The target is a macro domain-containing protein from Pseudomonadota.

Target sequence: MSTPEIIFVFGSNVNGFHAGGAARYALDHYGAIWGAGYGLQGNAYAIPTMDHEMQTLSVDAIADHVAEFISFARERQQMSFLVTAIGCGIAGHDPADIGPLFAGVPENVFLSGKLTAALR

Starting nanobody, numbered sequentially along the chain: QVKLQESGGGLVQPGESLTLSCAVSVRNFSELSLGWYRQAPGKQREMVASILDDGSTHYLDSVKGRFTVSRDNTKNTVKLQMNSLKPEDTAIYYCNAVDYRRGRLTLYWGQGTQVTVSS

The predicted pose of the binder on its target:
Amino acid sequence: MSTPEIIFVFGSNVNGFHAGGAARYALDHYGAIWGAGYGLQGNAYAIPTMDHEMQTLSVDAIADHVAEFISFARERQQMSFLVTAIGCGIAGHDPADIGPLFAGVPENVFLSGKLTAALR
Amino acid sequence: QVKLQESGGGLVQPGESLTLSCAVSVRNFSELSLGWYRQAPGKQREMVASILDDGSTHYLDSVKGRFTVSRDNTKNTVKLQMNSLKPEDTAIYYCNAVDYRRGRLTLYWGQGTQVTVSS
């Protein structure tokens, strides 16, 4: 297997029940850990977008987790982070509300087209 | 309505074994991901062992090699075999089911069963 330099960044629930969508893809293909709701796990990084009762987190709460992710990514320039449109699937946020949270990301963070379009 | 009923808890001495069982009243049992969580007084609830809809298993590091999760899709049960029990395993153990359908994730929890390991 190649070295784990590509990190798949996905939206999670805080319980870490990676049962479907991008979270299930991360579980099956990037070593995400069942029961781990945030942070680096295998070759994946979980940004919580839903709480322990499966209710959507506010944009402000997601912003706190995104800020933590950005700090993490800045310290790890040897990794490349592929960011999905977190919070925009079952969590239901508009990309226009989520995209600005990623303004000013370091060069090793690559945003999905949905999030990049929302930054304009 | 989905109901989860745990059984098998009790008081044991260190080094002994217990088997927890959870009966799940649902038609789509084989499609659920199932697990055992525990909570000791004053601590946060933690995942102990899970067995997913695809049969894969996941364990808390401190119980690996001592605990085994299994499921019986014909009896709609999930079990936790707990060997070499330690005082640190003392907690209320909860059965959990995760149902992902039509883009929605639904959680079900049992009422819990007490496991006490006293020296």
């Amino acid at each position: 297997m190649s070295t784990p330099e590509i990190i798949f960044v996905f939206g999670s629930n805080v319980n870490g029940f990676h049962a479907g969508g991008a979270a299930r893809y991360a579980l099956d293909h990037y070593g995400a850990i069942w029961g781990a709701g945030y942070g680096l796990q295998g070759n994946a990084y979980a940004i919580p977008t839903m709480d322990h009762e499966m209710q959507t987190l506010s944009v402000d709460a997601i912003a706190d987790h995104v800020a933590e992710f950005i700090s993490f990514a800045r310290e790890r320039q040897q990794m490349s982070f592929l960011v999905t449109a977190i919070g925009c699937g079952i969590a239901g946020h508009d990309p226009a509300d989520i995209g600005p949270l990623f303004a000013g990301v370091p060069e090793n963070v690559f945003l999905s087209g949905k999030l990049t379009a929302a930054l304009r | 309505q989905v109901k989860l009923q745990e059984s098998g808890g009790g008081l044991v001495q260190p080094g002994e074994s217990l088997t927890l069982s959870c009966a799940v009243s649902v038609r789509n049992f084989s499609e659920l991901s199932l697990g055992w969580y525990r909570q000791a007084p004053g601590k946060q609830r933690e995942m102990v062992a899970s067995i997913l809809d695809d049969g894969s298993t996941h364990y808390l590091d401190s119980v690996k090699g001592r605990f085994t999760v299994s499921r019986d899709n014909t009896k709609n049960t999930v079990k936790l075999q707990m060997n070499s029990l330690k005082p640190e395993d003392t907690a209320i153990y909860y059965c959990n089911a995760v149902d992902y359908r039509r883009g929605r994730l639904t959680l079900y929890w049992g009422q819990g069963t007490q496991v006490t390991v006293s020296s």

All structures and effects on binding described here are computed predictions rather than measurements.

## Step 1: Leu105Ile

The first change, Leu105Ile, alters a binder CDR3 residue that rests against target Ala19 and Met54. Under this change, the interface is predicted to become far weaker than that of the starting design, which remains the reference. No reliable binding pose emerges, suggesting that side-chain shape matters here in the starting context.

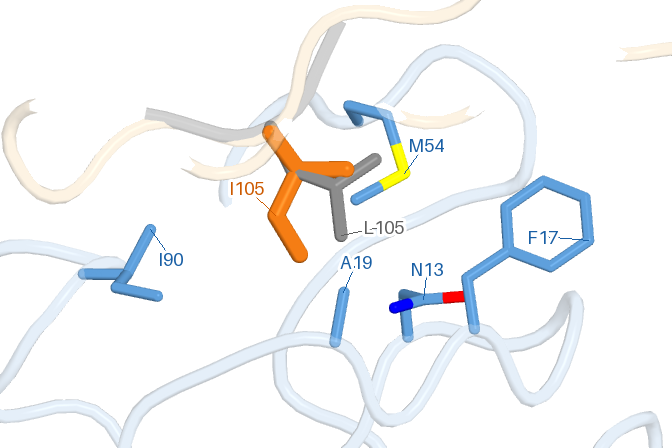
Leu105Ile, with the old side chain gray, the new one orange, and target residues including Ala19 and Met54 blue. Here and below, any dashes link polar atoms that lie close in one sampled model; a bond that most other predictions lack is treated as absent in the text.

## Step 2: Positions 33, 105 and 107

Leu105Ile returns with Ser33Phe, in CDR1 against target Trp34, and Leu107Ile, in CDR3 against target Phe17 and Met54. This form is predicted to grip less tightly than the reference. Phe33 and Ile107 keep those partners, but Ile105 loses Met54 and the binder shifts. Its framework residues Tyr37 and Gln44 gain hydrogen bonds to the target's Asn15 backbone and Tyr38, respectively. These probably fail to offset the loss of CDR2's salt bridges to target Arg24 and hydrogen bond to Trp34.

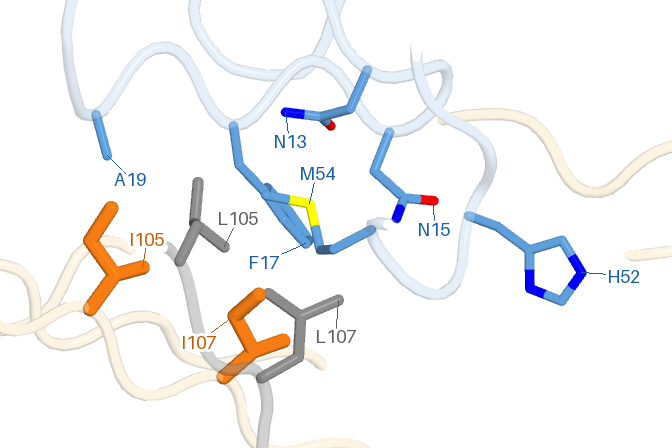
Leu107Ile and Leu105Ile beside target Phe17, Ala19 and Met54.

## Step 3: Positions 33, 53 and 98

Ser33Trp and Val98Trp enlarge two neighbours of target Trp34, the CDR3 valine also touching Phe17, while Asp53Tyr removes a CDR2 partner of target Arg24. Predicted binding is greatly diminished. No credible pose remains, perhaps through crowding, the lost charge or both.

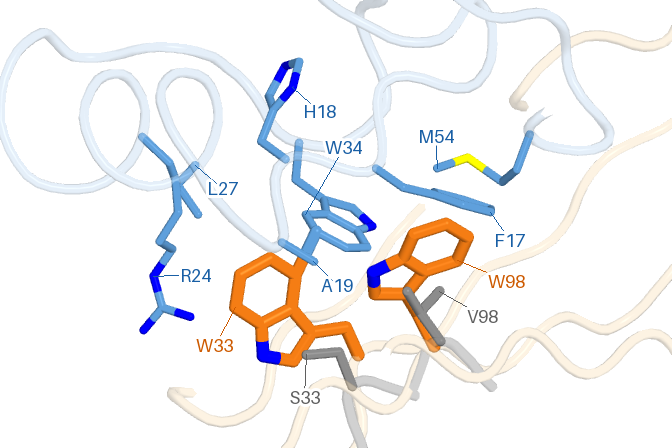
Ser33Trp and Val98Trp near target Phe17 and Trp34.

## Step 4: Positions 96, 105 and 107

Asn96Trp replaces a CDR3 residue that grazes target Phe17, while Leu105Phe and Leu107Ile replace both leucines on target Met54. Modelled engagement is sharply reduced relative to the reference. The binder finds no dependable placement, possibly because the added rings do not fit.

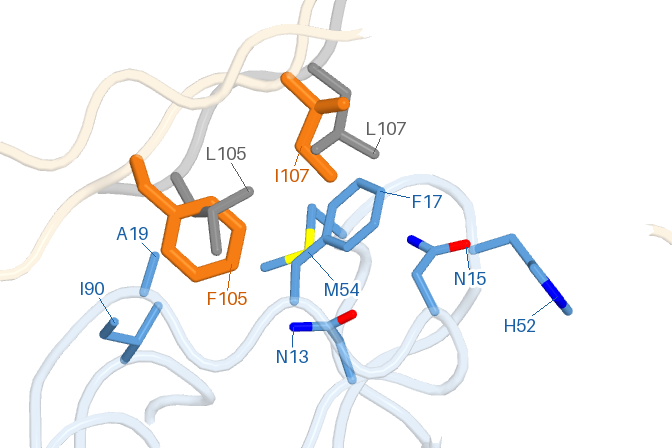
Leu105Phe and Leu107Ile near target Phe17, Ala19 and Met54.

## Step 5: Positions 33, 53 and 100

Ser33Thr adds a methyl beside target Trp34, Asp53Glu lengthens an acid paired with target Arg24, and Tyr100Leu removes a CDR3 ring lying on target Ala19 and Gly20. The complex is expected to form far less readily. Its geometry is uncertain, but leucine may cover these small residues less well than a flat ring.

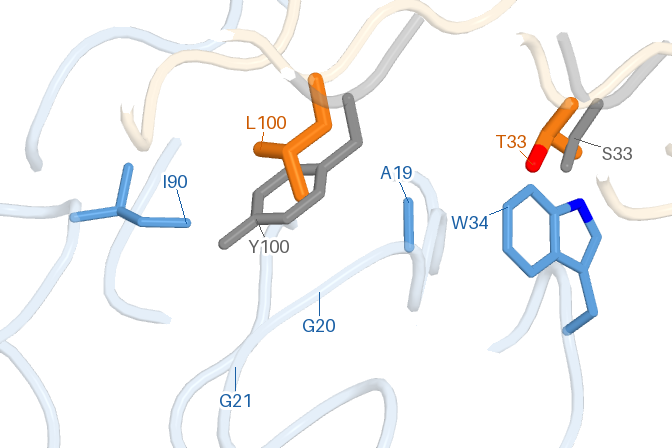
Tyr100Leu and Ser33Thr with target Ala19, Gly20 and Trp34.

## Step 6: Positions 58, 103 and 107

His58Tyr alters a CDR2 contact with target Trp34, Gly103Asp a CDR3 residue brushing target Ile90, and Leu107Ile the contact with Phe17 and Met54. The interface is predicted to become stronger, and this design becomes the reference.

Tyr58 reaches target Ile33 as well as Trp34. Asp103 and Ile107 gain no partners, and binder Trp109 leaves Phe17. Broader packing by the tyrosine ring is a plausible explanation, although it is not tested alone.

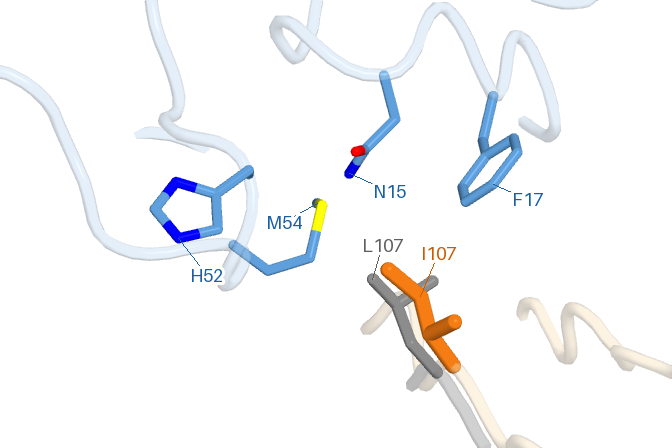
Leu107Ile beside target Phe17 and Met54.

## Step 7: Positions 33, 52 and 105

Ser33Phe and the CDR2 change Leu52Ile alter two contacts with target Trp34, while Leu105Ile replaces a residue now touching target Phe17, Ala19 and Met54. This form is predicted to grip more tightly, and all three changes enter the reference.

Phe33 spans Ala19 and Trp34, Ile52 stays on Trp34, and binder Met47 joins them there. Tyr58 gains target Leu27, although Ile105 lacks the Phe17 contact and Ile107 loses Met54. Fuller hydrophobic enclosure of Trp34 may explain the gain. Ser33Phe and Leu105Ile both appeared in poorer designs, so their value seems to depend on the surrounding sequence.

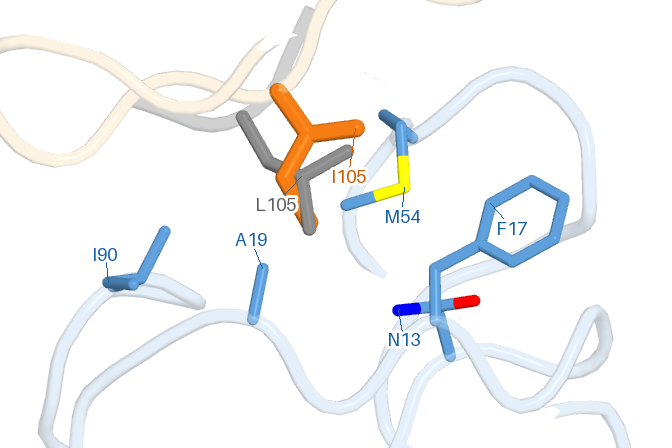
Leu105Ile with target Phe17, Ala19 and Met54.

## Step 8: Phe33Trp

Phe33Trp expands the binder ring touching target Ala19 and Trp34. Computed binding is greatly diminished. No convincing pose results, suggesting that a space able to hold phenylalanine cannot accept an indole.

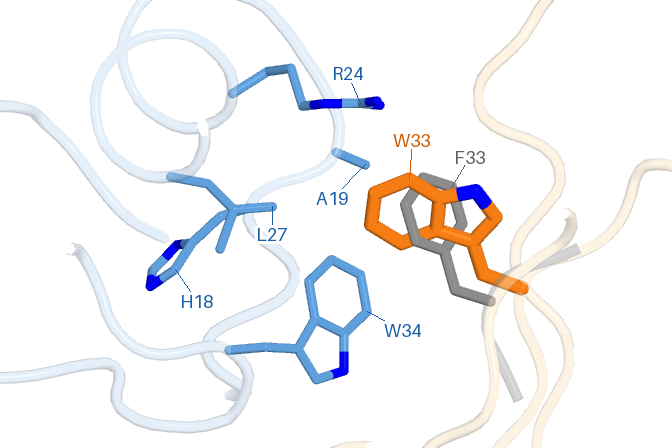
Phe33Trp near target Ala19 and Trp34.

## Step 9: Tyr58Met

Tyr58Met replaces the binder ring lying against target Leu27, Ile33 and Trp34. Predicted engagement falls far below that of the reference. The pose is unresolved, and a flexible chain may be a poor substitute for a rigid aromatic face.

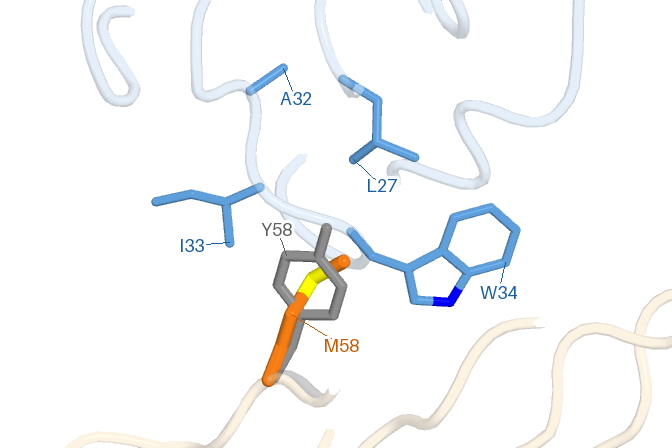
Tyr58Met, overlaid on the reference pose, with target Leu27, Ile33 and Trp34.

## Step 10: Val98Tyr

Val98Tyr enlarges the binder residue that touches both target Phe17 and Trp34. The complex is expected to form much less readily. No reliable arrangement appears, plausibly because these two rings leave room for only a compact side chain.

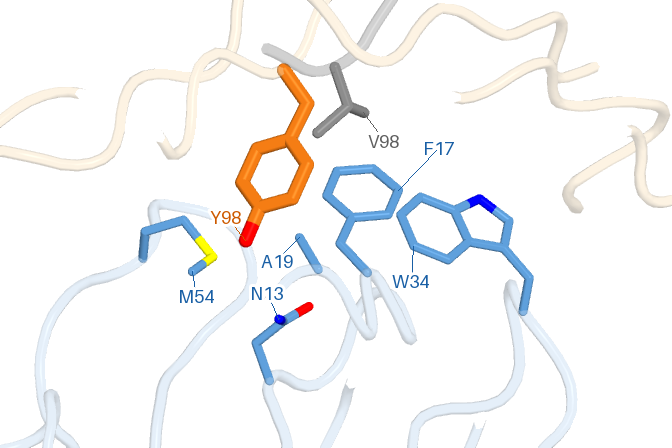
Val98Tyr beside target Phe17 and Trp34.

## Step 11: Positions 52, 54 and 58

In CDR2, Ile52Val and Tyr58Ile shrink two partners of target Trp34, and Asp54Leu removes an acid paired with target Arg24. The interface is predicted to become far weaker. Without a trustworthy pose, the costs of reduced packing and lost charge cannot be separated.

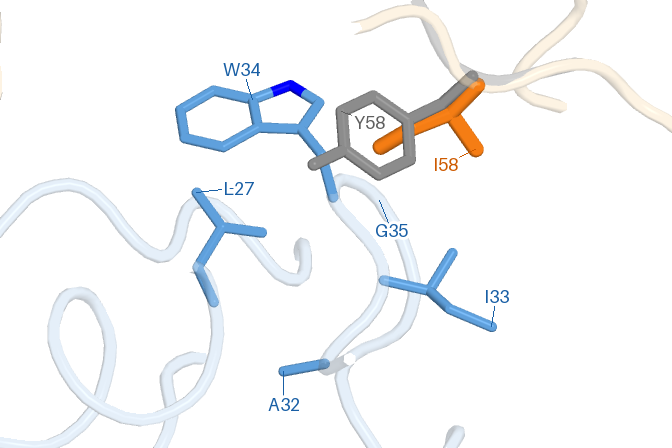
Tyr58Ile, overlaid on the reference pose, near target Ile33 and Trp34.

## Step 12: Positions 52, 100 and 107

Ile52Leu restores leucine beside target Trp34, Tyr100Gly strips the ring from target Ala19 and Gly20, and Ile107Pro alters a contact with target Phe17. This form is predicted to grip far less tightly. Its placement is uncertain; glycine and proline may disturb the shape of CDR3 as well as its packing.

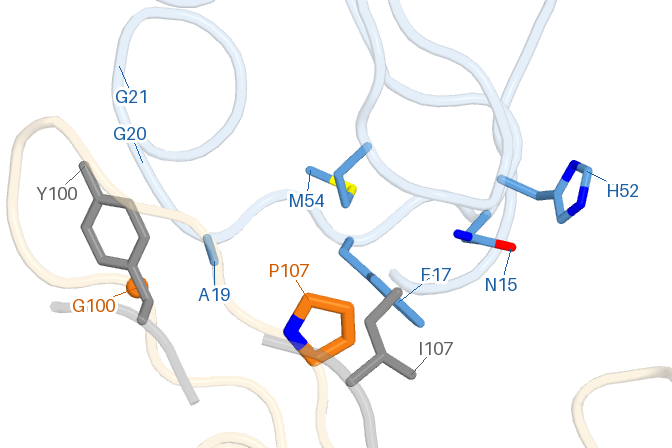
Ile107Pro and Tyr100Gly with target Phe17, Ala19 and Gly20.

## Step 13: Positions 53, 58 and 98

Asp53Glu extends a partner of target Arg24, while Tyr58Trp enlarges and Val98Ala trims residues on target Trp34. Modelled binding is severely diminished. No clear pose survives, hinting that preserving chemical class is insufficient when size changes.

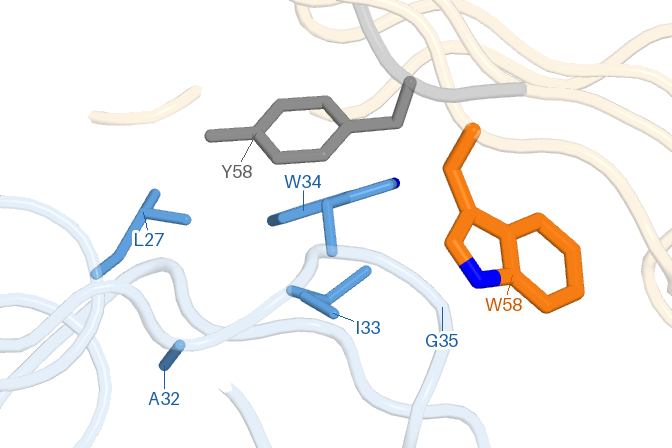
Tyr58Trp near target Leu27, Ile33 and Trp34.

## Step 14: Positions 33, 58 and 98

Phe33Ala, Tyr58Asp and Val98Ala all replace binder residues surrounding target Trp34. Computed engagement is greatly reduced relative to the reference. The binder cannot be placed reliably, probably because nonpolar surface is removed and a charge is introduced beside the indole.

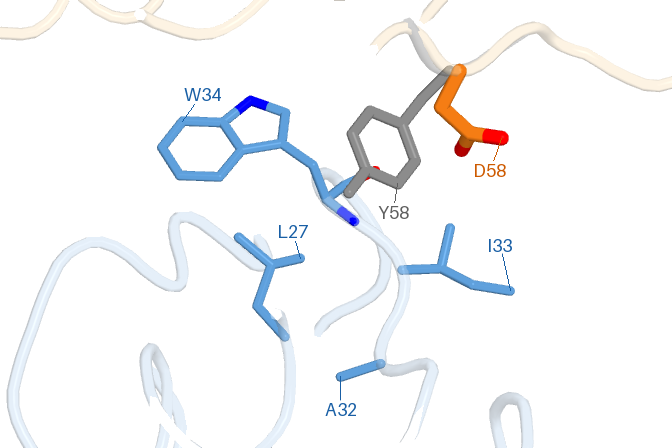
Tyr58Asp, overlaid on the reference pose, beside target Ile33 and Trp34.

## Step 15: Positions 54, 58 and 103

Asp54Glu lengthens a partner of target Arg24, Tyr58Thr removes the ring on target Leu27, Ile33 and Trp34, and Asp103Tyr alters a marginal contact with target Ile90. The complex is expected to form far less readily. No dependable pose explains this, although it agrees with the other replacements of Tyr58.

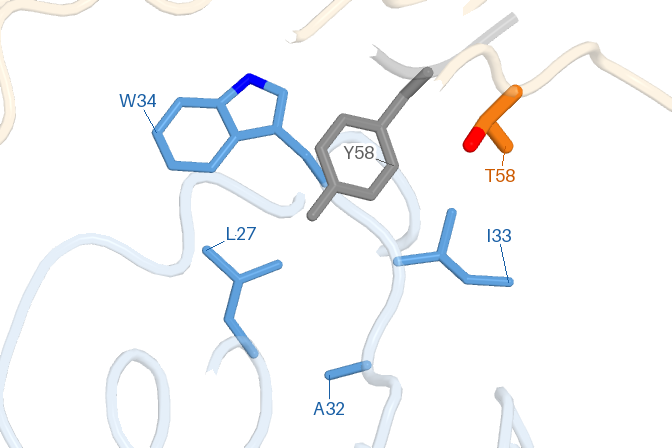
Tyr58Thr with target Leu27, Ile33 and Trp34.

## Step 16: Ser56Arg

Ser56Arg replaces a CDR2 residue with no consistent target contact. The interface is predicted to become stronger, and the change joins the reference.

Arg56 forms a salt bridge with target Asp28, donates a hydrogen bond to the backbone of target Leu27, and takes over packing against that leucine from Tyr58. The long side chain apparently gains enough to outweigh its proximity to the target's similarly charged Arg24.

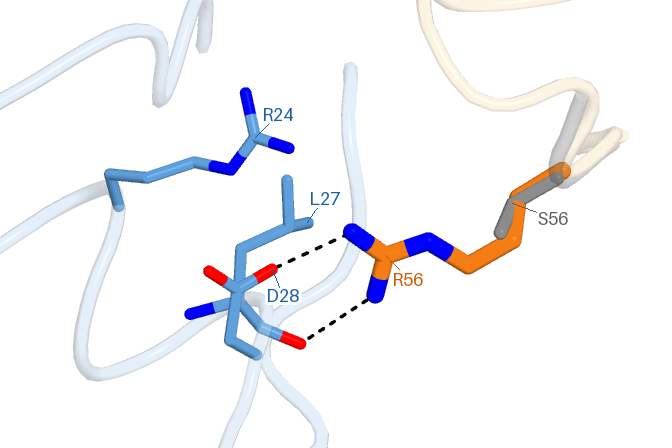
Ser56Arg with target Arg24, Leu27 and Asp28.

## Step 17: Tyr58Ile

Tyr58Ile, now alone, replaces the binder ring on target Ile33 and Trp34. This form is predicted to grip far less tightly. Ile58 retains Trp34 but misses Ile33, and binder Met47 also loses Trp34, suggesting that tyrosine supports neighbouring packing besides its own.

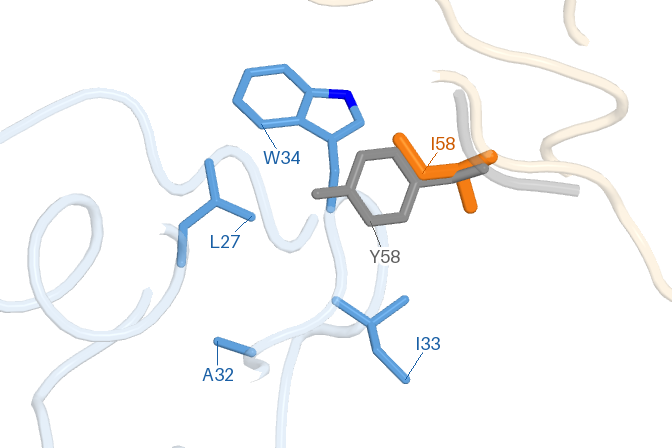
Tyr58Ile beside target Ile33 and Trp34.

## Step 18: Asp54Ser

Asp54Ser removes a binder acid that pairs with target Arg24 but lies near target Asp28. Predicted binding is diminished, and the reference stands. Ser54 makes no lasting contact, and Arg56 loses its hydrogen bond and packing with target Leu27. The aspartate's contributions thus seem to exceed any repulsion from Asp28.

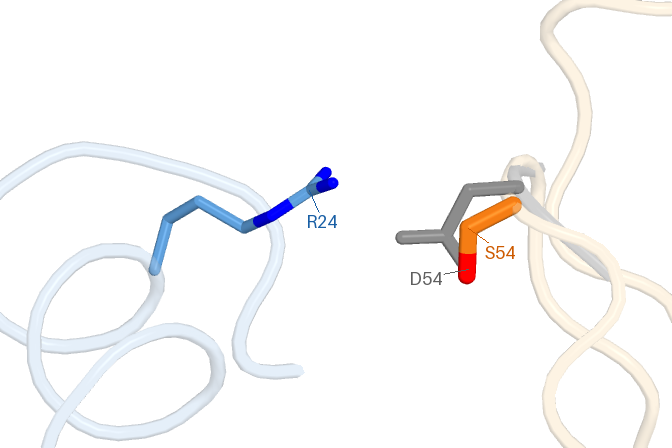
Asp54Ser near target Arg24.

## What the predictions favor

The best design is that of step 16, with predicted binding far better than at the start. It carries Ser33Phe, Leu52Ile, Ser56Arg, His58Tyr, Gly103Asp, Leu105Ile and Leu107Ile.

Final sequence: QVKLQESGGGLVQPGESLTLSCAVSVRNFSELFLGWYRQAPGKQREMVASIIDDGRTYYLDSVKGRFTVSRDNTKNTVKLQMNSLKPEDTAIYYCNAVDYRRDRITIYWGQGTQVTVSS

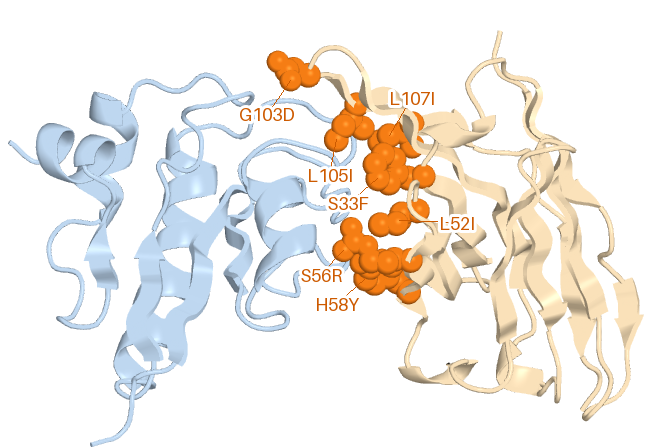
The final complex, with the target pale blue, the binder pale orange and the changed side chains as orange spheres.

The predictions favor a closely fitted hydrophobic enclosure of target Trp34 by binder Phe33, Met47, Ile52, Tyr58 and Val98. Single changes support phenylalanine over tryptophan at 33, tyrosine over methionine or isoleucine at 58, and compact valine over tyrosine at 98. Nearby, binder Tyr37, Val98 and Ile107 cover target Phe17, Tyr100 lies on Ala19 and Gly20, and Ile105 meets Ala19 and Met54. The three new isoleucines and Asp103 have no individually demonstrated benefit.

At the charged patch, the predictions favor aspartates at binder positions 53 and 54 facing target Arg24, with arginine at 56 reaching target Leu27 and Asp28. They disfavor removing those acids, losing the ring at 58 or crowding Trp34. On the less direct evidence of combined changes, they also disfavor replacing Tyr100 or placing proline at 107.